The target is a DUF2442 domain-containing protein from Acetobacteraceae.

Target sequence: MIEEQRITGAHMAPGYRLHLTFADGAQGVVDLAPLVARGKVYRAIEAAPGAFRLVFDGTAIEWPDGAGDVVDFCADALRMQMVPARAAAE

Starting antibody Fv, with heavy (HC) and light (LC) chains each numbered sequentially: VH: EVQLVESGGGLVQPGGSLRLSCAASGFTFSYSLMHWVRQAPGKGLEWIGEIFPPLDKTNVHEKFKDRFTISVDKAKNSAYLQMNSLRAEDTAVYYCTRVLAGQTPAPDFDVWGQGTLVTVSS VL: DIQLTQSPSSLSASVGDRVTITCRASESVLRHPFYRLQWYQQKPGKAPKLLIYAGSKLQSGVPSRFSGSGSGTDFTLTISSLQPEDFATYYCQQYLKPRTFGQGTKLEIK

Predicted starting complex, target first:
């Protein structure tokens, strides 16, 4: 059963490892380092990894790009990409 | 108890300059976008520009780009609007507002200051 | 720039009336999956107050008699039963590109 994914908490750990908590309680990590390494628009994340905001009731996350636009990711896509935080505990 | 307080408005002659301040309290805007919006008497709202403090980067509307500059002082939790070559049509109330960064969802422009009046008159 | 045109520019209404205000954008304000359009209320001498974001989402603390609808380029703010405190000027605003506001709609008591 897939509901609309909503991020309720996020923080950026060293190495561009984005830690996420979703409304259903799921937690995991998304590695943004490959995107940051591409530069260009992703330089906004490199410059201020913690300067994101959760938008549209947590259904997306965005970083300002400094040019009046944003770098954003939808919560659904991040949920699909993340490595669950509890995977190593078993 | 989040507040934005504009100051520095007043009477100025055409061709003059004026610097407005926007002091923030109740939040740290180091990661938030700060915006300036104005409203001429009896007229609508007009967006001036924004600053993204982590990069110290501004985006100012083309209409104002050659005369207005936005800056920030993170240590004072304050944003500034430098206005040069002022004209009569720049007479307006100037507001600052925010786009809050953080771990919880928030809409754009959720908090505004009270405004500061700039009058450009001979 | 995305131009926003509100209709009407002003209207008179009585307490209890249903009021609709429209906002038309010169191009779509969609950035999937969300419309980048907001509605504000402004009373004389006061800063604008956010009512509706993302085209249709009600801001916390705003009475449920306010609602937003629309898609693409055409958006509507509705007040289902007008109250005395609702007489104000209303603005739409887009934030897909450099932010622009509609010219405003002044709602007056009849």
């Amino acid at each position: 059963m897939i509901e609309e994914q909503r991020i309720t908490g996020a923080h950026m750990a060293p190495g561009y490892r984005l830690h996420l908590t979703f409304a259903d309680g799921a937690q995991g990590v998304v590695d943004l380092a490959p995107l940051v390494a591409r530069g260009k628009v992703y330089r906004a994340i490199e410059a201020a990894p913690g300067a994101f905001r959760l938008v549209f009731d947590g259904t997306a996350i965005e970083w300002p790009d400094g040019a009046g636009d944003v770098v954003d990711f939808c919560a659904d896509a991040l949920r699909m990409q993340m490595v669950p935080a509890r995977a190593a505990a078993e | 108890e989040v507040q934005l307080v504009e100051s520095g408005g007043g009477l100025v002659q055409p061709g003059g300059s004026l610097r407005l301040s926007c002091a923030a309290s109740g939040f740290t805007f180091s990661y938030s976008l700060m915006h300036w919006v104005r409203q001429a008497p009896g007229k609508g709202l007009e967006w001036i520009g924004e600053i993204f403090p982590p990069l110290d980067k501004t985006n100012v509307h083309e209409k104002f780009k050659d005369r207005f500059t936005i800056s920030v002082d993170k240590a004072k939790n304050s944003a500034y609007l430098q206005m040069n070559s002022l004209r009569a049509e720049d007479t307006a109330v100037y507001y600052c507002t925010r786009v809050l960064a953080g771990q919880t969802p928030a809409p754009d422009f959720d908090v505004w200051g009270q405004g500061t009046l700039v009058t450009v008159s001979s | 720039d995305i131009q926003l045109t509100q209709s009407p520019s002003s209207l008179s209404a009585s307490v209890g009336d249903r009021v609709t205000i429209t906002c038309r954008a010169s191009e779509s304000v969609l950035r999937h999956p969300f419309y980048r359009l907001q509605w504000y209320q402004q009373k004389p001498g006061k800063a604008p107050k956010l009512l509706i974001y993302a085209g249709s989402k009600l801001q916390s603390g705003v009475p449920s008699r306010f609602s937003g609808s629309g898609s693409g380029t055409d958006f509507t703010l509705t007040i289902s039963s007008l109250q005395p405190e609702d007489f104000a000027t209303y603005y739409c605003q887009q934030y897909l590109k450099p932010r622009t506001f509609g010219q405003g709609t002044k709602l007056e008591i009849k």

Every structure and every verdict on binding here comes from computation, and none from measurement.

Q: Should the LC Y95D mutant be expected to bind the target worse than the starting design?

A: Yes, it is predicted to bind worse. LC Tyr95, in CDR-L3, only grazes target Phe56, and with Asp there the complex cannot be placed reliably. So light a contact hardly explains the loss. The ring may instead support the neighbouring loops, which a short, charged side chain would do poorly.

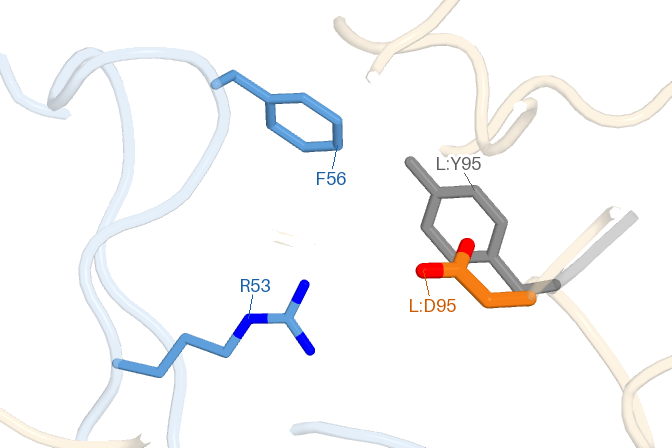
LC Y95D near target Arg53 and Phe56, with the old side chain gray, the new one orange and target residues blue. In every panel, a dashed line is a polar contact in that particular model; the text counts only contacts that most of the models share.

Q: How would you characterise the predicted outcome of LC R36T?

A: Binding is predicted to be impaired. LC Arg36, in CDR-L1, lies against target Phe56 and forms salt bridges with target Glu62 and Asp72. The Thr mutant yields no dependable binding arrangement. Thr has neither the reach nor the positive charge of Arg, and probably leaves this acidic patch short of a partner.

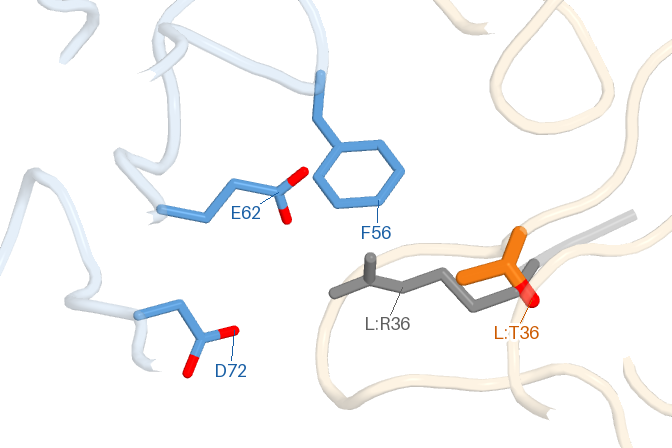
LC R36T with target Phe56, Glu62 and Asp72.

Q: Does HC L33I represent an improvement in predicted binding?

A: No, it comes out neither better nor worse. Leu and Ile at this CDR-H1 position both rest against target Pro64, although LC Phe34 loses touch with target Thr59 in the mutant. Either greasy side chain seems adequate for the proline ring. The starting design remains the best design so far.

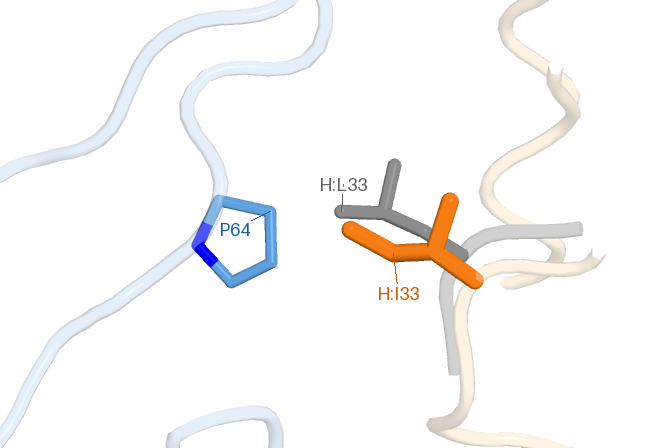
HC L33I beside target Pro64.

Q: Would we expect HC A101L to bind worse than the best design so far?

A: No, it is predicted to bind better. HC Ala101, in CDR-H3, touches only target Ala51. Leu keeps that contact and also reaches target Phe52, Arg53 and Pro64, while HC Pro54 slips off target Ala48. The larger hydrophobic side chain plausibly fills space that a methyl group leaves empty. This swap is carried forward.

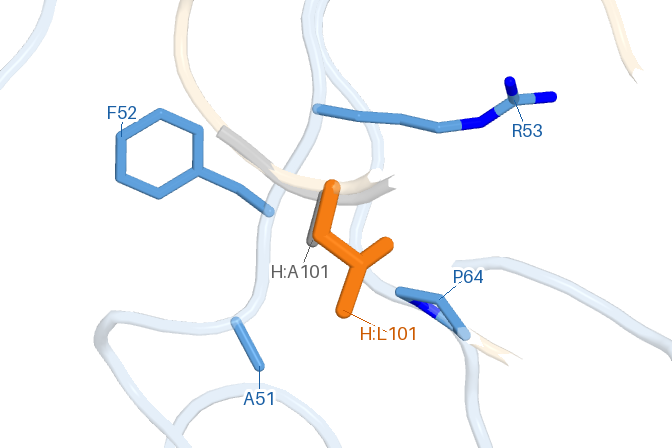
HC A101L among target Ala51, Phe52, Arg53 and Pro64.

Q: What is the predicted binding outcome of HC P105F + LC F34P?

A: It is essentially unchanged. In CDR-H3, HC Pro105 sits against target Leu54 and Asp57, whereas Phe meets only Leu54. In CDR-L1, Pro in place of LC Phe34 keeps target Phe56 and trades Thr59 for Asp57.

Elsewhere, HC Pro54 and Leu55 pick up target Ala48 and Ala44 respectively, and LC Ala54 leaves target Phe56. Gains and losses may cancel, and neither swap is kept.

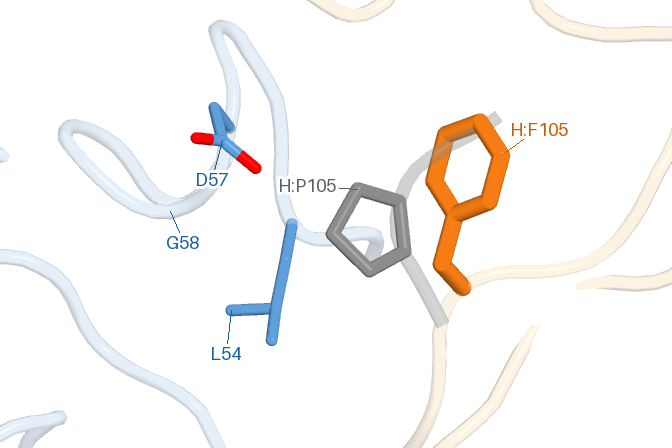
The HC P105F swap with target Leu54, Asp57 and Gly58.

Q: Is LC Y95S predicted to improve on the best design so far?

A: No, it is a large predicted regression. The faint contact of LC Tyr95 with target Phe56 gives way to a complex with no trustworthy placement. Neutral Ser fares badly, as Asp did, so an unwelcome charge cannot be the whole story. Losing the aromatic bulk is the likelier common cause, though the target contacts do not show why.

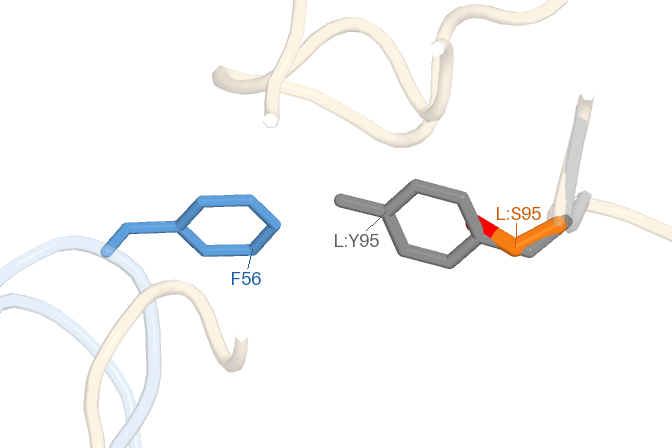
LC Y95S near target Phe56, with the mutant laid onto the earlier design's pose.

Q: Should HC P105A bind worse than the best design so far, according to the prediction?

A: Yes, the computed binding is worse. Where HC Pro105 meets target Leu54 and Asp57, Ala just brushes Leu54. HC Pro54 regains target Ala48, but that does not compensate. Ala offers less surface and a looser backbone than Pro, and either could matter. The earlier pair containing Phe held level, so Pro may not be the only workable choice.

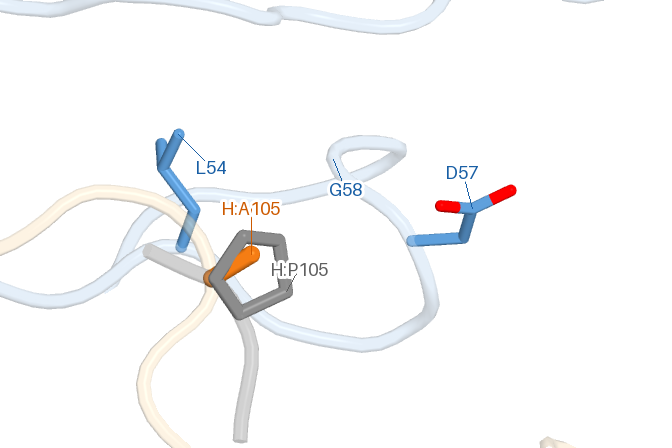
HC P105A beside target Leu54, Asp57 and Gly58.

Q: How does HC F52Y fare in predicted binding?

A: Modelled binding is impaired. HC Phe52, in CDR-H2, nestles against target Ala51, Pro64 and Gly66, and the Tyr mutant has no convincing docked structure. The only addition is a hydroxyl, which suggests that this largely nonpolar site lacks either the room or a hydrogen-bond partner for it.

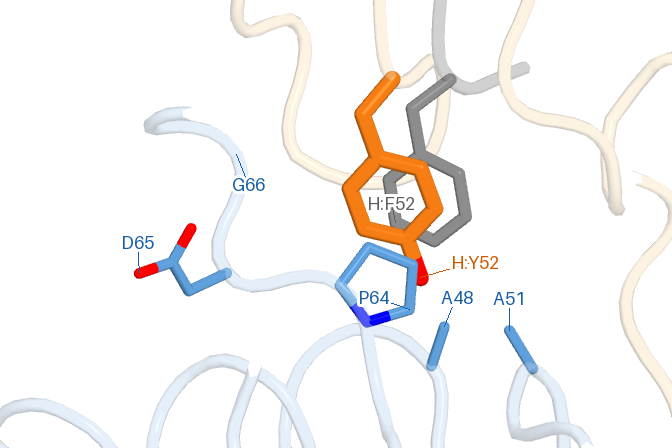
HC F52Y with target Ala48, Ala51, Pro64, Asp65 and Gly66.

Q: Does HC G102L + LC K57Q count as a predicted improvement?

A: No, predicted binding falls sharply. HC Gly102, in CDR-H3, makes backbone-to-backbone hydrogen bonds with target Phe52 and Leu54, while LC Lys57, in CDR-L2, has no consistent contact at this stage. The mutant cannot be positioned with confidence. Crowding of the paired backbones by Leu is the natural suspect, but this mutant cannot separate the two swaps.

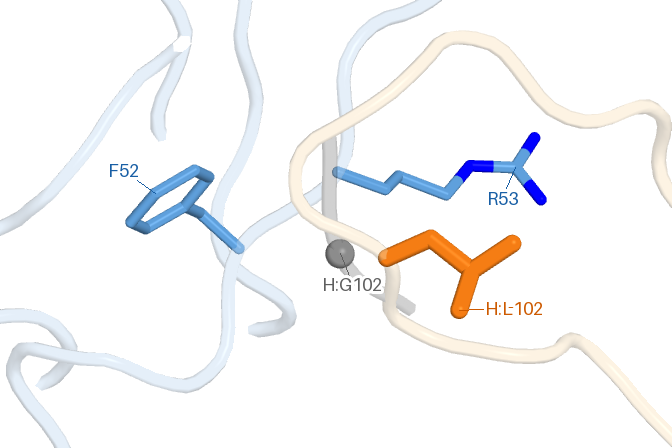
The HC G102L swap next to target Phe52 and Arg53.

Q: Is HC L55I + LC A54F expected to bind worse than the best design so far?

A: Yes, far worse in the prediction. HC Leu55, in CDR-H2, leans on Ala47 and Ala48 at the end of a target helix, and LC Ala54, in CDR-L2, lies against target Phe56. No credible arrangement emerges for the mutant. Ile branches closer to the backbone than Leu, and Phe needs much more room than Ala, so either could spoil the fit.

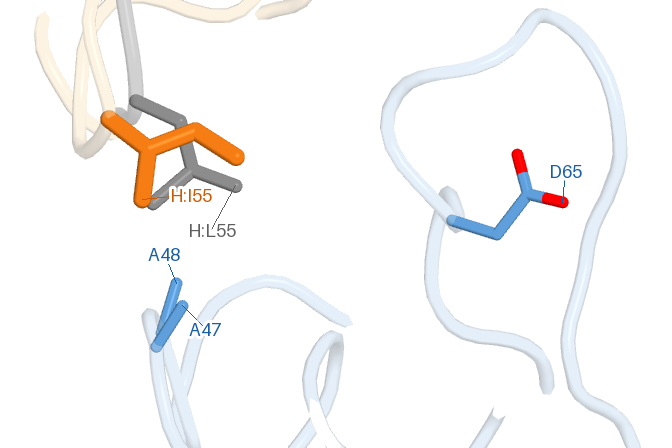
The HC L55I swap with target Ala47, Ala48 and Asp65.

Q: How would you describe the computed outcome of HC E50Y + HC P105H?

A: Predicted binding is weaker. HC Glu50, in CDR-H2, only skims target Gly68, whereas Tyr contacts target Gly66 and Gly68 and hydrogen-bonds to the Gly68 backbone. His at HC 105 keeps target Leu54 but loses Asp57. The new contacts do not deliver a better design, and the cost cannot be assigned to either swap alone.

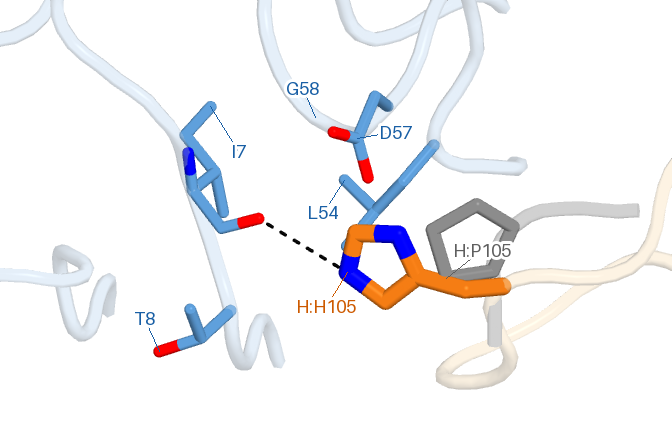
The HC P105H swap with target Ile7, Thr8, Leu54, Asp57 and Gly58.

Q: Does LC F34Y improve predicted binding to the target?

A: No, it comes out about level. Like LC Phe34, Tyr lies against target Phe56 and Thr59, and it adds hydrogen bonds to target Glu4 and Thr59. Such bonds may do little more than replace ones made with water, which would explain the lack of gain. The swap is not kept.

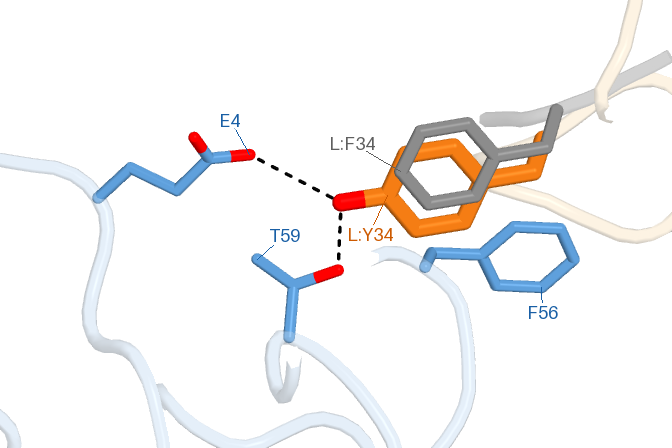
LC F34Y with target Glu4, Phe56 and Thr59.

Q: Should we expect HC L33R + HC P105Y to bind worse than the best design so far?

A: Yes, it is predicted to bind much worse. HC Leu33 covers target Pro64 and HC Pro105 meets target Leu54 and Asp57, but the mutant has no reliable bound structure. Arg brings a charge to a spot where nonpolar Leu and Ile both serve, which may be costly. The bulky Tyr could also contribute.

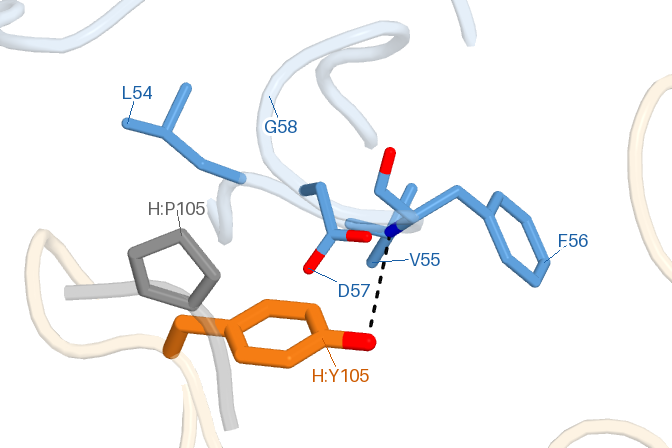
The HC P105Y swap along the target stretch from Leu54 to Gly58.

Q: What does the prediction make of HC F52I + LC P98R?

A: Binding is predicted to improve. Ile at HC 52 keeps target Pro64 and Gly66 while giving up Ala51. In CDR-L3, LC Pro98 has no regular contact, but Arg forms a backbone-to-backbone hydrogen bond with target Gly68. HC Asn59 also gains a hydrogen bond to the target Gly66 backbone, HC Gln103 reaches target Gly9, and HC Leu101 leaves target Pro64.

Together, the smaller Ile and the removal of a proline may let the antibody settle against this glycine-rich target loop. The credit is not separable here, and both swaps are carried forward.

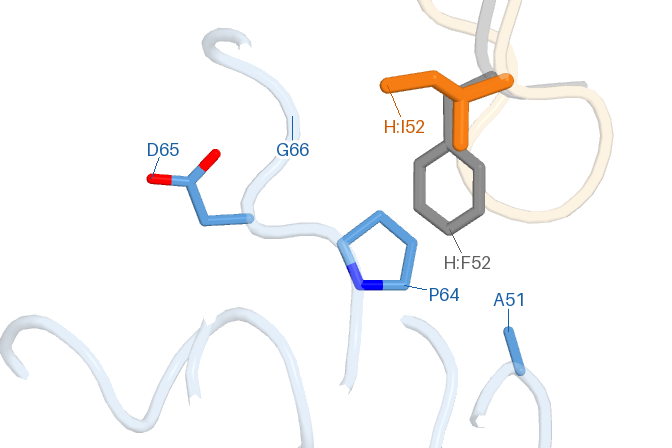
The HC F52I swap with target Ala51, Pro64, Asp65 and Gly66.

Q: Is HC Q103D an improvement in modelled binding?

A: Yes, it is a predicted improvement. HC Gln103, in CDR-H3, touches target Gly9 and hydrogen-bonds to the backbone of target Ala10. Asp retains both interactions and also fits against target Ala10 and Leu54, while framework residue LC Tyr53 comes up against target Asp57. No salt bridge appears, so the shorter side chain may simply seat the loop more snugly. This mutant becomes the best design so far.

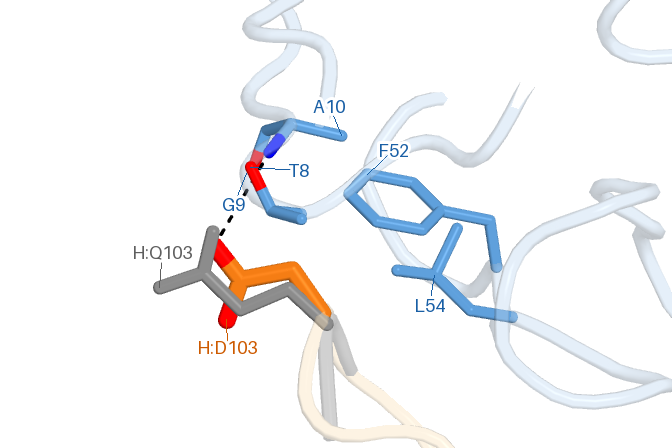
HC Q103D among target Thr8, Gly9, Ala10, Phe52 and Leu54.

Q: Would HC I52F be predicted to bind worse than the best design so far?

A: Yes, by a wide margin in the prediction. HC Ile52 contacts target Pro64 and Gly66, whereas the restored Phe shifts to target Ala48 and Ala51. HC Leu55 loses target Pro64, the hydrogen bond from HC Asn59 moves from target Gly66 to Ala67, and LC Tyr53 loses its hydrogen bond to target Asp57.

New contacts of HC Leu101 with target Pro64 and LC Pro33 with target Cys74 do not make up for this. The reversal isolates HC 52 and shows that Ile matters in the present background, probably by fitting the target loop better than a ring.

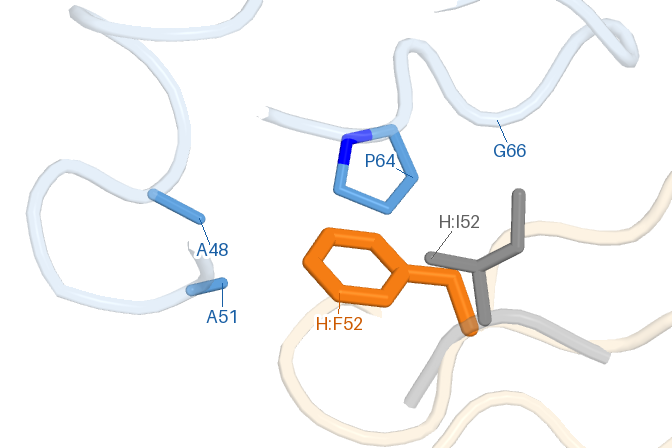
HC I52F with target Ala48, Ala51, Pro64 and Gly66.

Q: How would you characterise predicted binding for HC G102Q?

A: It is severely impaired. HC Gly102 pairs with the backbones of target Phe52 and Leu54, but Gln holds only Phe52. Next door, HC Asp103 loses target Gly9, Leu54 and its hydrogen bond to Ala10. This single swap agrees with the earlier mutant containing G102L, suggesting that the loop needs the small size or backbone freedom of Gly to lie this close.

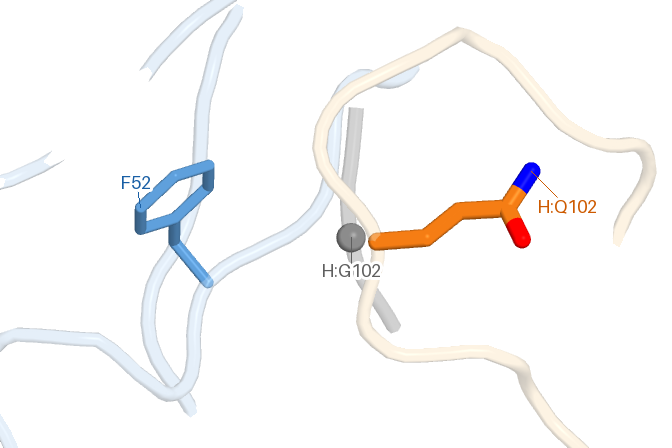
HC G102Q beside target Phe52.

Q: Does HC L55V represent a gain in predicted binding?

A: No, it is a major predicted regression. HC Leu55 now spans target Ala47, Ala48 and Pro64. Val keeps the alanines but falls short of Pro64, and LC Tyr53 no longer rests against target Asp57. The reach and shape of Leu seem important, which also fits the poor showing of the pair containing L55I.

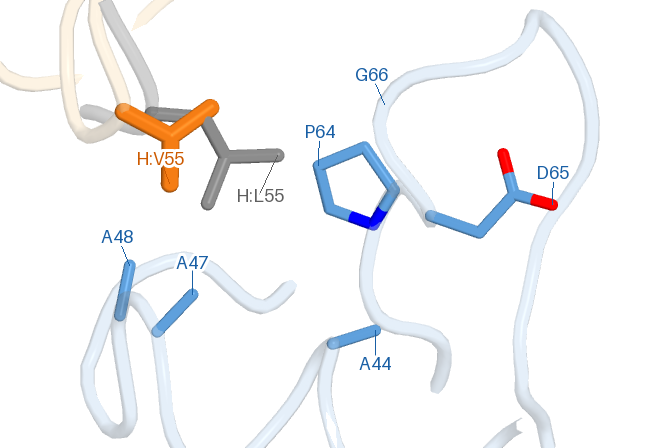
HC L55V with target Ala44, Ala47, Ala48, Pro64, Asp65 and Gly66.

The best design overall carries HC F52I + HC A101L + HC Q103D + LC P98R. It is predicted to bind far better than the starting design, and its modelled interface is moderately confident.

Final sequence: VH: EVQLVESGGGLVQPGGSLRLSCAASGFTFSYSLMHWVRQAPGKGLEWIGEIIPPLDKTNVHEKFKDRFTISVDKAKNSAYLQMNSLRAEDTAVYYCTRVLLGDTPAPDFDVWGQGTLVTVSS VL: DIQLTQSPSSLSASVGDRVTITCRASESVLRHPFYRLQWYQQKPGKAPKLLIYAGSKLQSGVPSRFSGSGSGTDFTLTISSLQPEDFATYYCQQYLKRRTFGQGTKLEIK

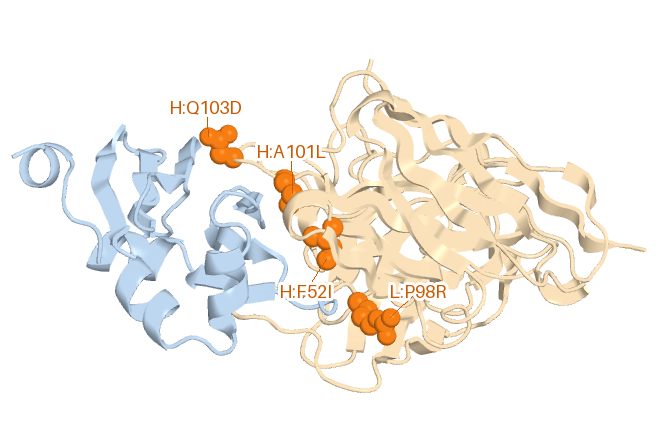
The whole final complex, with the target pale blue, the binder pale orange and side chains that differ from the start shown as orange spheres.

The predictions favor a CDR-H3 that lies closely along target residues 51 to 54. That means a sizeable hydrophobic Leu at HC 101, Gly at HC 102 for backbone pairing, and a short Asp at HC 103 against target Gly9 and Ala10. Pro at HC 105 does better than Ala, and HC Asp108 supplies a salt bridge to target Arg53.

Around target Pro64 and the nearby alanines, they favor aliphatic side chains of the right shape: Leu or Ile at HC 33, Ile at HC 52 and Leu at HC 55. The target loop from Gly66 to Gly68 offers backbone hydrogen bonds to HC Asn59 and LC Arg98, though Arg98 is never tested alone.

On the light chain, the favored design meets target Glu62, Asp69 and Asp72 with positive charge from LC Arg31 and Arg36, of which only Arg36 is tested. Phe or Tyr at LC 34 covers target Phe56, and LC Tyr95 is worth keeping despite its slight contact.

The predictions argue against adding a side chain at HC 102, placing an aromatic ring at HC 52 in the final design, shortening HC Leu55, or replacing LC Arg36 or Tyr95 with small polar residues. Extra hydrogen bonds alone are no assurance of better predicted binding.